Engineer: The target is a putative pre-16S rRNA nuclease from the Bacteroidota/Chlorobiota group.
Target sequence: MRLIGLTDKGRLLGLDIGAKRCGLAWTDRMQMIPSVVGTYSQQGLKAKLLEHVAEEPPPGIAGFVLGWPLQADGSPSTSMHEVVAFDAWLKKTFPAIPIHHQDEFGSSQEAMQWMVESGIPRGKRAQKGAVDSTAAAVILQRYLQQHG
Starting minibinder: DDDDDDDDRRRRRRFNLFGGRRIAGKLLDDYEELMRKALERSKKIAKKVLMVFQNLFKKILKKAPSPRQRIQLRRIIKKFEKDLEELDKQ

Predicted structure:
């Protein structure tokens, strides 16, 4: 009651899983704004997640928000098997941390729109990983808008 | 006090997704930590911390280049307005 407006929910980690490149984003501890962390291989992302989960001060990582690659008609996209495998790895590795599945349809296009609207030049938008890490932040923003 | 001049618009266009959201996220983490300590000290200190951080986010809002970033920043600023009202009731 006396801790007005302080909601220490813990960070959410947003994940955009692909075969070659994975995007990682996170929120602040009050879950108000997503920001980009980086782009990694799947093995690099696994190492980064182990590091972040271990290093996060109490209350720890509140959850993973995993992009769920469905098409507009509800059918799975070509990356679904990568995402399902990563989901299983998360459950095994971090059994105490909830995993949320967030529809990611059009998230790469939306990520590009974010970068264009932010004034990021075409050359930088075309750099490897820029779309992937931004898509992870889009996934987090969608989750927060639906569950905030 | 011409916050929307051409210099501000050029700064907004150069303010990229990585920098702006990362700074806002860090400021929110810092705010949470400082506010916990301030509430233990006094209502007056807590109000000062809230107003300082609200003003910082208002400055970030003026430089935010995208409509989506601005929506998120306005939500943060509105939260601080609600927290100030609630603090005044205590």
């Amino acid at each position: 009651m006396r801790l007005i407006g302080l909601t220490d929910k813990g960070r959410l980690l947003g994940l955009d899983i692909g075969a070659k490149r994975c995007g990682l984003a996170w929120t602040d501890r009050m879950q108000m704004i997503p920001s980009v962390v980086g782009t990694y291989s799947q093995q690099g992302l696994k190492a980064k997640l182990l590091e972040h989960v271990a290093e996060e001060p109490p209350p720890g990582i509140a959850g993973f928000v995993l992009g769920w690659p469905l098409q507009a008609d509800g059918s799975p996209s070509t990356s679904m098997h990568e995402v399902v495998a990563f989901d299983a790895w998360l459950k095994k590795t971090f059994p105490a941390i909830p995993i949320h599945h967030q529809d990611e349809f059009g998230s790469s296009q939306e990520a590009m729109q974010w970068m264009v609207e932010s004034g990021i030049p075409r050359g930088k938008r075309a750099q490897k990983g820029a779309v992937d890490s931004t898509a992870a932040a889009v996934i987090l923003q969608r989750y927060l808008q639906q569950h905030g | 006090d011409d916050d929307d001049d051409d210099d501000d618009r050029r700064r907004r266009r150069r303010f990229n997704l990585f920098g702006g959201r990362r700074i806002a996220g860090k400021l929110l983490d810092d705010y949470e930590e400082l506010m916990r300590k301030a509430l233990e000290r006094s209502k007056k200190i807590a109000k000062k911390v809230l107003m300082v951080f609200q003003n910082l986010f208002k400055k970030i809002l003026k430089k935010a280049p995208s409509p989506r970033q601005r929506i998120q920043l306005r939500r943060i600023i509105k939260k601080f307005e609600k927290d100030l009202e609630e603090l005044d009731k205590q």
The structures and the outcomes discussed here are all computed; none of them has been measured.
Trial 1 makes one edit to the starting design, R to L at position 68, in helix 4. What happens?

Analyst: The edit is predicted to be tolerated, with no real change in binding, so the starting design remains the best design so far. R68 forms salt bridges with the target's E110 and E117 and rests on its W114. L68 gives up both charge pairs but still covers W114. Perhaps the greasy contact with that aromatic ring makes up for the lost charges.

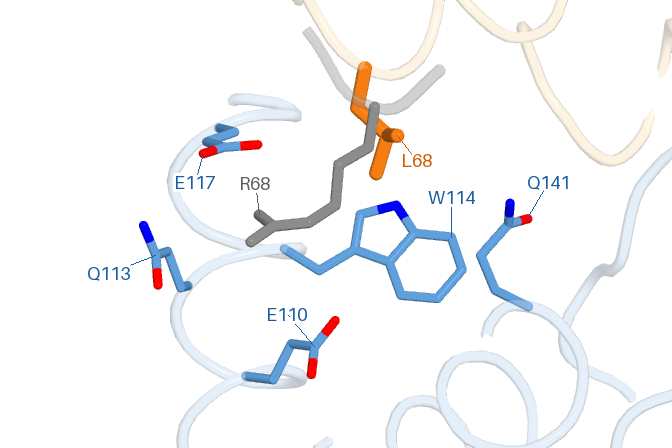
Close-up of R68L, with the old side chain in gray, the new one in orange and target residues, including E110, W114 and E117, in blue. Only one of the repeated predictions is pictured each time, with dashes for its possible hydrogen bonds; only those that persist from model to model count as bonds in the text.

Engineer: Trial 2 goes back to R68 and changes S to I at position 66, in the loop just before helix 4.

Analyst: Predicted binding is about the same, and the edit isn't carried forward. S66 touches the target's E117; I66 touches E117 and also S118. Nearby, the binder's P65 lets go of S118, while F18 gains I120 and L28 gains I33. The larger side chain probably gains little because its neighbours here, an acid and a serine, are polar.

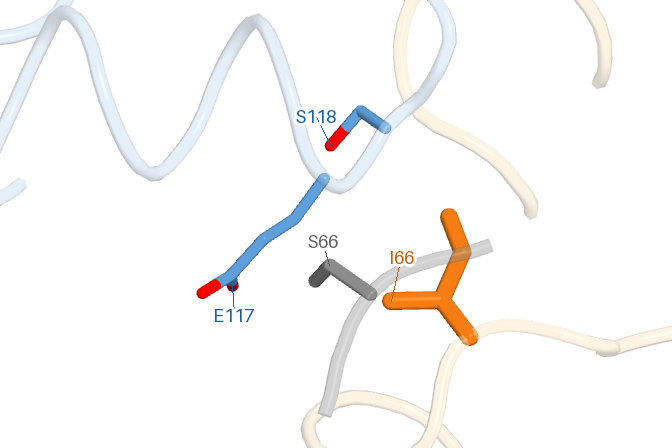
Close-up of S66I beside the target's E117 and S118.

Engineer: Trial 3 combines three edits: F to Q at position 15 in a loop, L to Q at position 39 in helix 2, and Q to S at position 72 in helix 4.

Analyst: Together they are predicted to impair binding, so none is kept. In the best design so far, F15 has no lasting contact with the target, L39 sits against the target's L3, and Q72 against its I33. The model doesn't settle on a placement for the variant, so its new contacts can't be read. Putting a polar side chain at 39, against a leucine, is a plausible cost, but the trial can't separate the three edits.

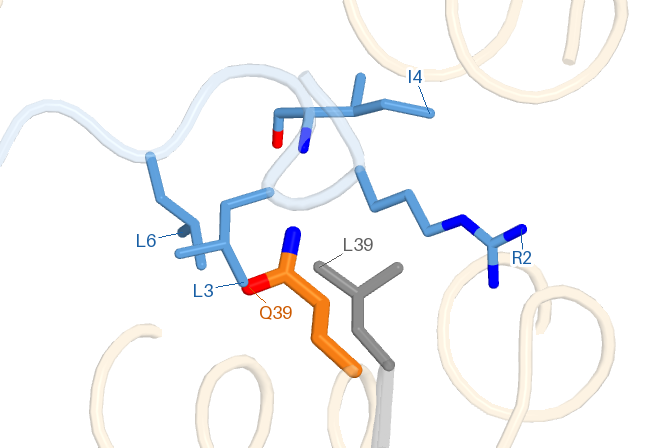
Close-up of L39Q, the variant laid onto the earlier design's pose, near the target's L3, I4 and L6.

Engineer: Trial 4 is a single edit, L to Y at position 28, in helix 2.

Analyst: It is predicted to be strongly damaging, and L28 stays. That leucine lies against the target's D28, M30 and M32. With Y28 the prediction gives no trustworthy placement, so there are no new contacts to compare. The likely problem is size: tyrosine is much bulkier than leucine and carries a polar hydroxyl.

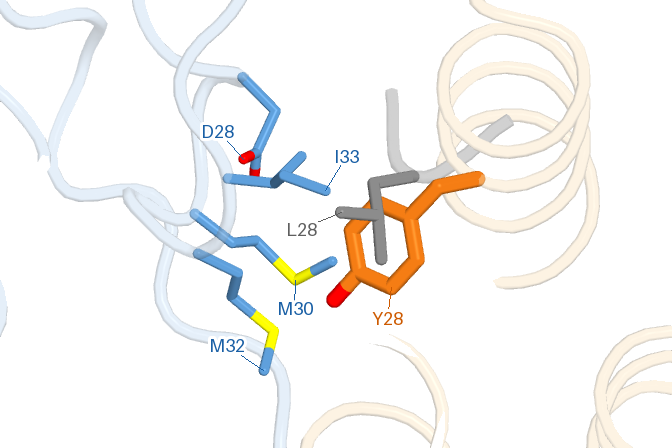
Close-up of L28Y, the variant laid onto the earlier design's pose, near the target's D28, M30, M32 and I33.

Engineer: Trial 5 reverses a charge: R to E at position 13, in the loop before helix 2.

Analyst: The variant ranks level with the best design so far in the predictions, and R13 is retained. Neither side chain holds a steady contact with the target, which fits the flat result. Elsewhere, the binder's F18 gains the target's W114 and its E86 forms a salt bridge with R2, but these additions bring no predicted benefit.

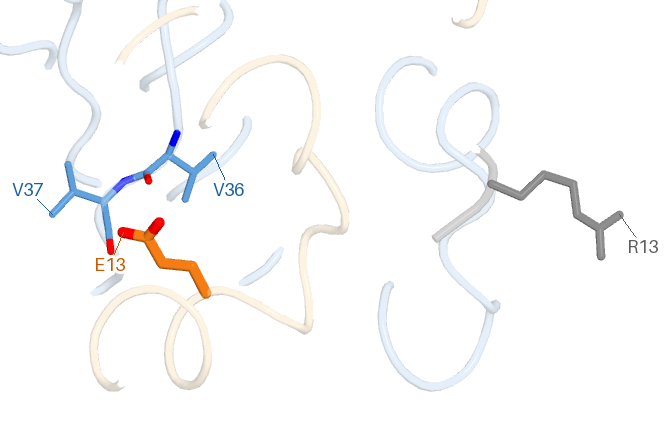
Close-up of R13E, the old binder laid onto the new pose, with the target's V36 and V37 drawn.

Engineer: Trial 6 changes D to T at position 29, in helix 2.

Analyst: Predicted binding is weaker, and D29 is kept. This aspartate forms a salt bridge with the target's R11, and both its side chain and its backbone hydrogen-bond to R29. It does this despite lying close to the target's D28, which has the same charge. T29 has no dependable modelled pose, but threonine is uncharged and can't form the salt bridge, which probably accounts for at least part of the loss.

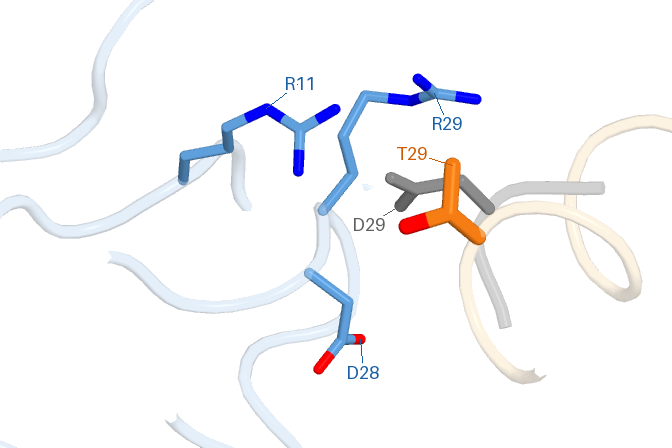
Close-up of D29T, the variant laid onto the earlier design's pose, near the target's R11, D28 and R29.

Engineer: Trial 7 makes three edits in helix 2: F to L at position 18, D to L at position 29, and E to A at position 32.

Analyst: The set is predicted to bind far more weakly, and nothing is carried forward. Before the edits, F18 covers the target's V36, D29 pairs with R11, and E32 forms a salt bridge with R29 while resting on M30. Again, the variant's pose is too uncertain to read. The edits remove two negative charges that face target arginines, a likely contributor, though the share of each edit is unknown.

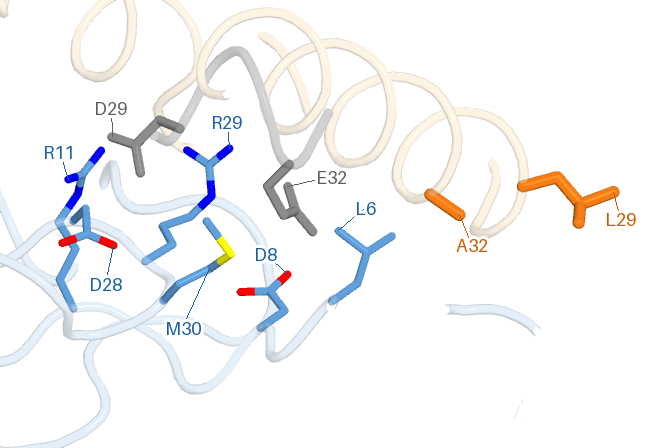
Close-up of D29L and E32A, the variant laid onto the earlier design's pose, near target residues including R11, D28, R29 and M30.

Engineer: Trial 8 returns to position 13, this time with R to Q.

Analyst: This one is predicted to be neutral too, so the best design so far is unchanged. Q13, like R13, has no steady partner on the target. The only difference is a new contact between the binder's K79 and the target's M30. Position 13 appears to lie outside the working interface, since losing the charge and reversing it both leave the ranking where it was.

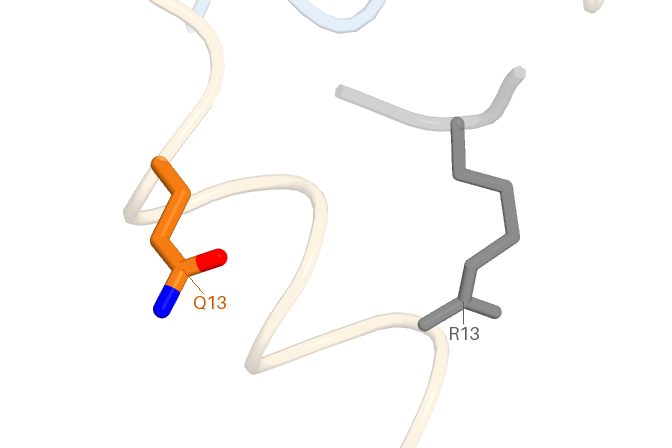
Close-up of R13Q, the old binder laid onto the new pose, with no target residue close enough to be drawn.

Engineer: Trial 9 is R to Q at position 21, in helix 2.

Analyst: The edit is predicted to improve binding by a large margin, and Q21 is carried into every later trial. R21 lies across the target's I33, P34, S35 and W114. Q21 keeps I33 and S35, gives up W114, and hydrogen-bonds to the backbone of P34. The binder's L17 and F18 both gain M115, and F18 also reaches I120. A neutral side chain that can still hydrogen-bond probably suits this largely uncharged patch better than an arginine.

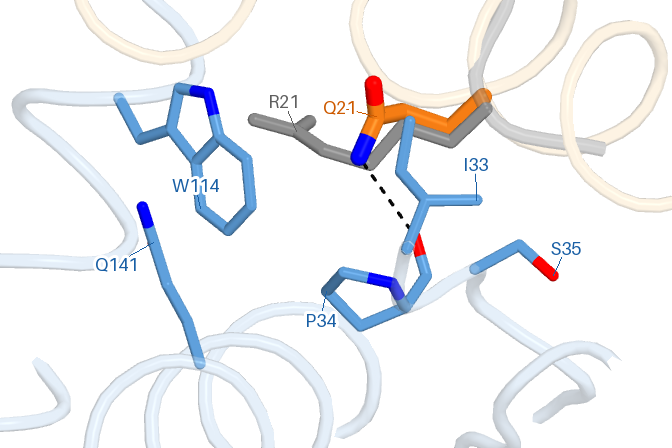
Close-up of R21Q near the target's I33, P34, S35 and W114.

Engineer: With Q21 in place, trial 10 returns to position 28 with L to Q.

Analyst: It is predicted to impair binding severely, so L28 stays. The leucine now touches the target's D28, M30, M32 and I33. Q28 yields no reliable pose. Glutamine is close to leucine in size, so polarity is the likelier fault here: most of those neighbours are nonpolar.

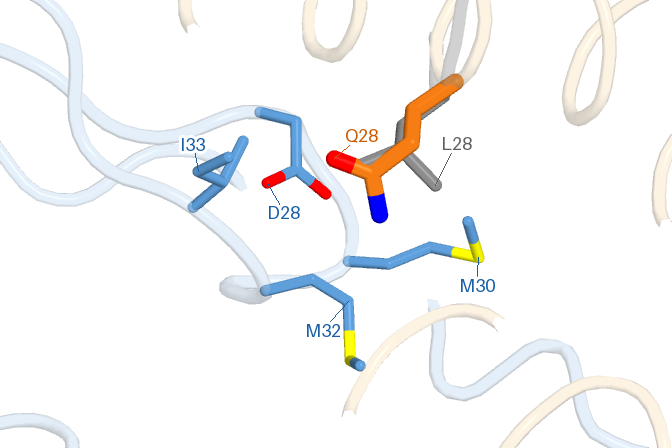
Close-up of L28Q, the variant laid onto the earlier design's pose, near the target's D28, M30, M32 and I33.

Engineer: Trial 11 enlarges a small residue in helix 2: A to I at position 24.

Analyst: Predicted binding barely moves, and A24 is retained. Both side chains rest on the target's I33. With I24, however, the binder's L28 loses its contact with I33, and R36 loses a salt bridge with the target's D8. The added bulk may simply trade one set of contacts for another.

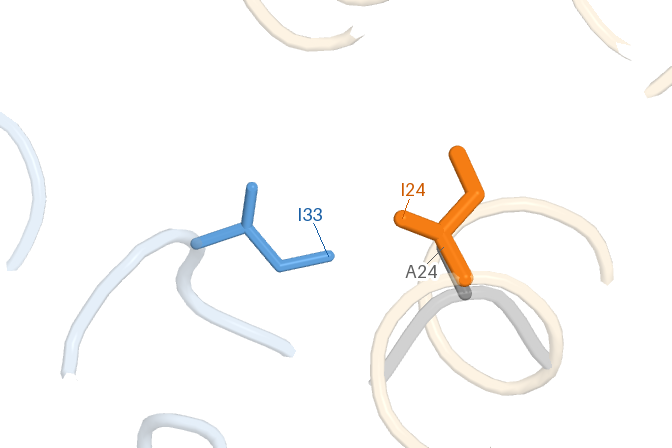
Close-up of A24I near the target's I33.

Engineer: Trial 12 combines D to S at position 8 in helix 1, Q to F at position 21 in helix 2, and E to L at position 86 in helix 4.

Analyst: The combination ranks far lower in the predictions, and none of it is kept. The binder's own D8 has no steady target contact before or after, and position 86 stays against the target's I4. F21 holds on to I33 but loses S35 and the hydrogen bond to P34's backbone. Elsewhere, L17 loses W114, R36 loses its salt bridge with the target's D8, and L39 loses M1, while E32 gains L6. Phenylalanine can't replace glutamine's hydrogen bond, which may matter, but the edits came together.

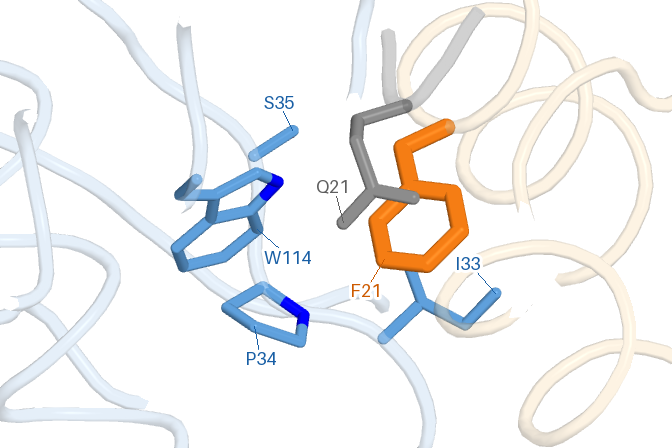
Close-up of Q21F near the target's I33, P34, S35 and W114.

Engineer: Trial 13 changes L to Q at position 87, near the end of helix 4.

Analyst: It is predicted to be highly damaging, and L87 stays. The leucine only grazes the target's M1 and I4, and Q87 holds neither. The binder's K43 also loses M1, and K79 loses its hydrogen bond to the backbone of G5. A polar side chain is a poor match for methionine and isoleucine, yet such light contacts don't fully explain so large a drop.

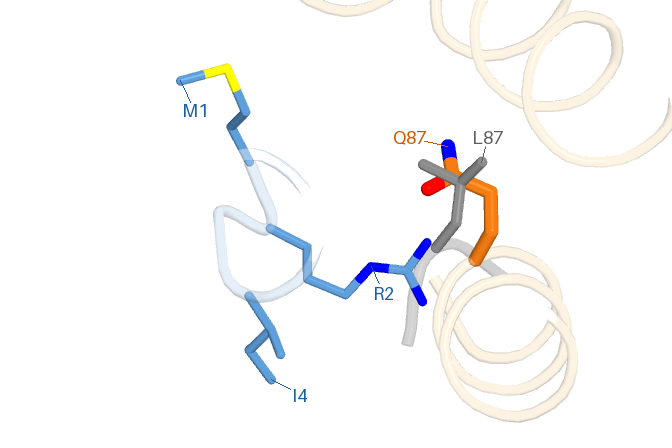
Close-up of L87Q near the target's M1, R2 and I4.

Engineer: Trial 14 goes back to position 68, now with R to Q.

Analyst: Predicted binding is much weaker, and R68 remains. The arginine rests on the target's E110 and W114 and forms salt bridges with E110 and E117. Q68 keeps only W114, and the binder's L17 loses M115. Losing the charge pairs is an obvious suspect, but L68 lost them too in trial 1, without penalty. Glutamine has neither arginine's charge nor leucine's greasy surface, which could account for the difference, though trial 1 was also run before Q21 was present.

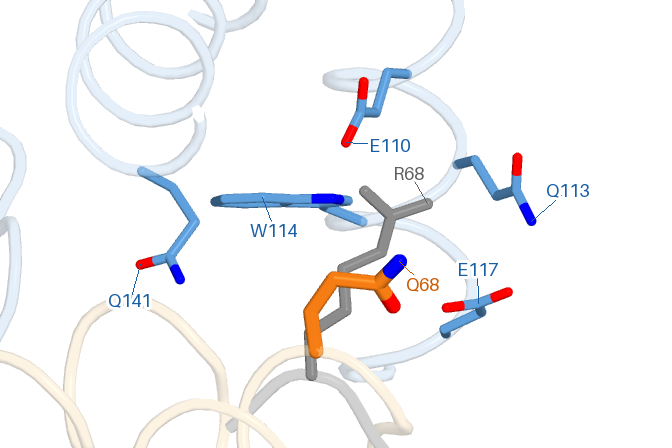
Close-up of R68Q near target residues including E110, W114 and E117.

Engineer: Trial 15 makes three edits: N to S at position 16 in a loop, E to D at position 33 in helix 2, and I to Y at position 71 in helix 4.

Analyst: Together they are predicted to be advantageous, a plain gain, and all three are carried forward alongside Q21. N16 touches the target's S118 and I120, contacts that S16 gives up. D33 forms a salt bridge with the target's R29, where E33 had no steady partner, and Y71 reaches Q145, which I71 did not. The binder's R75 gains M32, and K43 loses M1. The new charge pair is a reasonable candidate for the gain, but no trial isolates it.

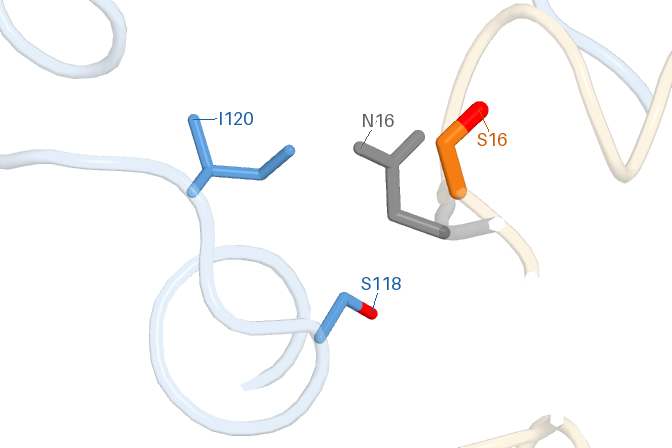
Close-up of N16S near the target's S118 and I120.

Engineer: Trial 16 builds on that design with Y to F at position 31 and E to V at position 32, both in helix 2, and S to F at position 66 in the loop.

Analyst: The trio is predicted to bind more weakly, so Y31, E32 and S66 stay. F31 keeps the target's M30 and adds L3 and L6. V32 keeps M30 but loses the salt bridge with R29. F66 touches E117 and S118 but loses S66's hydrogen bond to E117. Around them, D29's backbone no longer hydrogen-bonds to R29. The extra greasy contacts perhaps don't repay the lost polar ones, though the edits can't be judged singly.

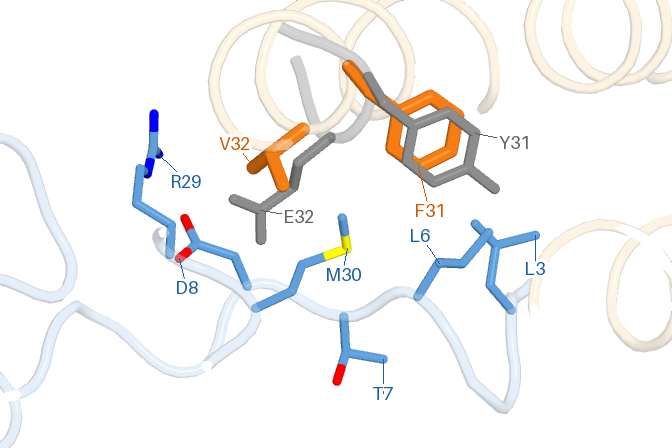
Close-up of E32V and Y31F near target residues including L3, L6, D8, R29 and M30.

Engineer: Trial 17 takes R to K at position 22 and L to A at position 39, both in helix 2, with R to L at position 68 in helix 4.

Analyst: Predicted binding is weaker again, and all three edits are dropped. R22 hydrogen-bonds to the backbone of the target's V36, whereas K22 only brushes S35. A39 makes slight contact with M1 and L3, where L39 sat firmly on L3. L68 covers W114 and Q141 but loses the salt bridge with E110. The binder's S66 and R75 also lose their contacts with E117 and M32 respectively, the first a hydrogen bond, while K43 gains M1. Smaller or less well-anchored side chains may be the common thread, but the blame can't be divided.

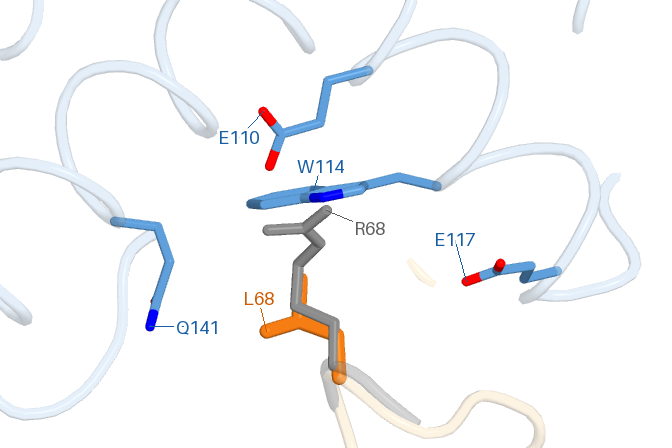
Close-up of R68L near the target's E110, W114, E117 and Q141.

Engineer: That was the last trial. Which design is the overall best?

Analyst: The one from trial 15. It carries R21Q, N16S, E33D and I71Y, and is predicted to bind far more tightly than the starting design.
Final design: DDDDDDDDRRRRRRFSLFGGQRIAGKLLDDYEDLMRKALERSKKIAKKVLMVFQNLFKKILKKAPSPRQRYQLRRIIKKFEKDLEELDKQ

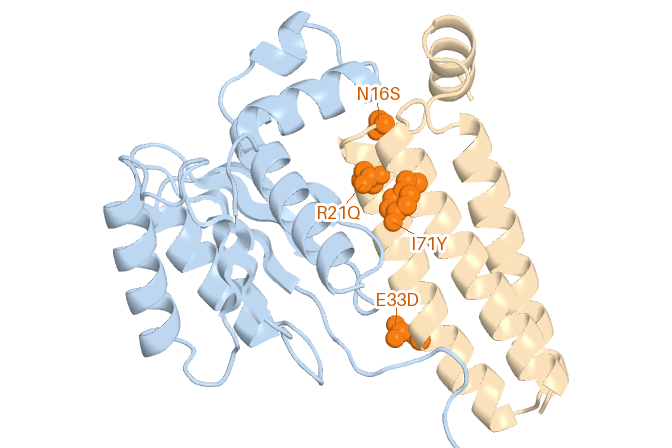
The whole final complex, target in pale blue and binder in pale orange, with the side chains that differ from the start shown as orange spheres.

Engineer: What does this target want from a binder?

Analyst: The predictions favor a helix 2 that matches a mixed surface. Position 28 needs a leucine among the target's D28, M30, M32 and I33; bulky tyrosine and polar glutamine both fare very badly there. Position 29 needs a negative charge facing R11 and R29. Acids at 32 and 33 also pair with R29 and look useful, but both were only edited in groups. At position 21, neutral, hydrogen-bonding glutamine is strongly preferred to arginine; phenylalanine looks poor, though it was tried only in company.

In helix 4, position 87 favors leucine near M1 and I4, and glutamine is to be avoided. Position 68 sits by W114, E110 and E117: arginine is the safe choice, glutamine is poor, and leucine was neutral in the starting design but unproven since. Leucine at 39, against L3, is probably worth keeping, although its replacements always came with other edits.

Some places are forgiving. Position 13 accepts a change of charge, 24 accepts isoleucine, and 66 accepts isoleucine, at least in the starting design. The main things to avoid are polar side chains against the target's methionines, isoleucines and leucines, and the loss of acids that face its arginines.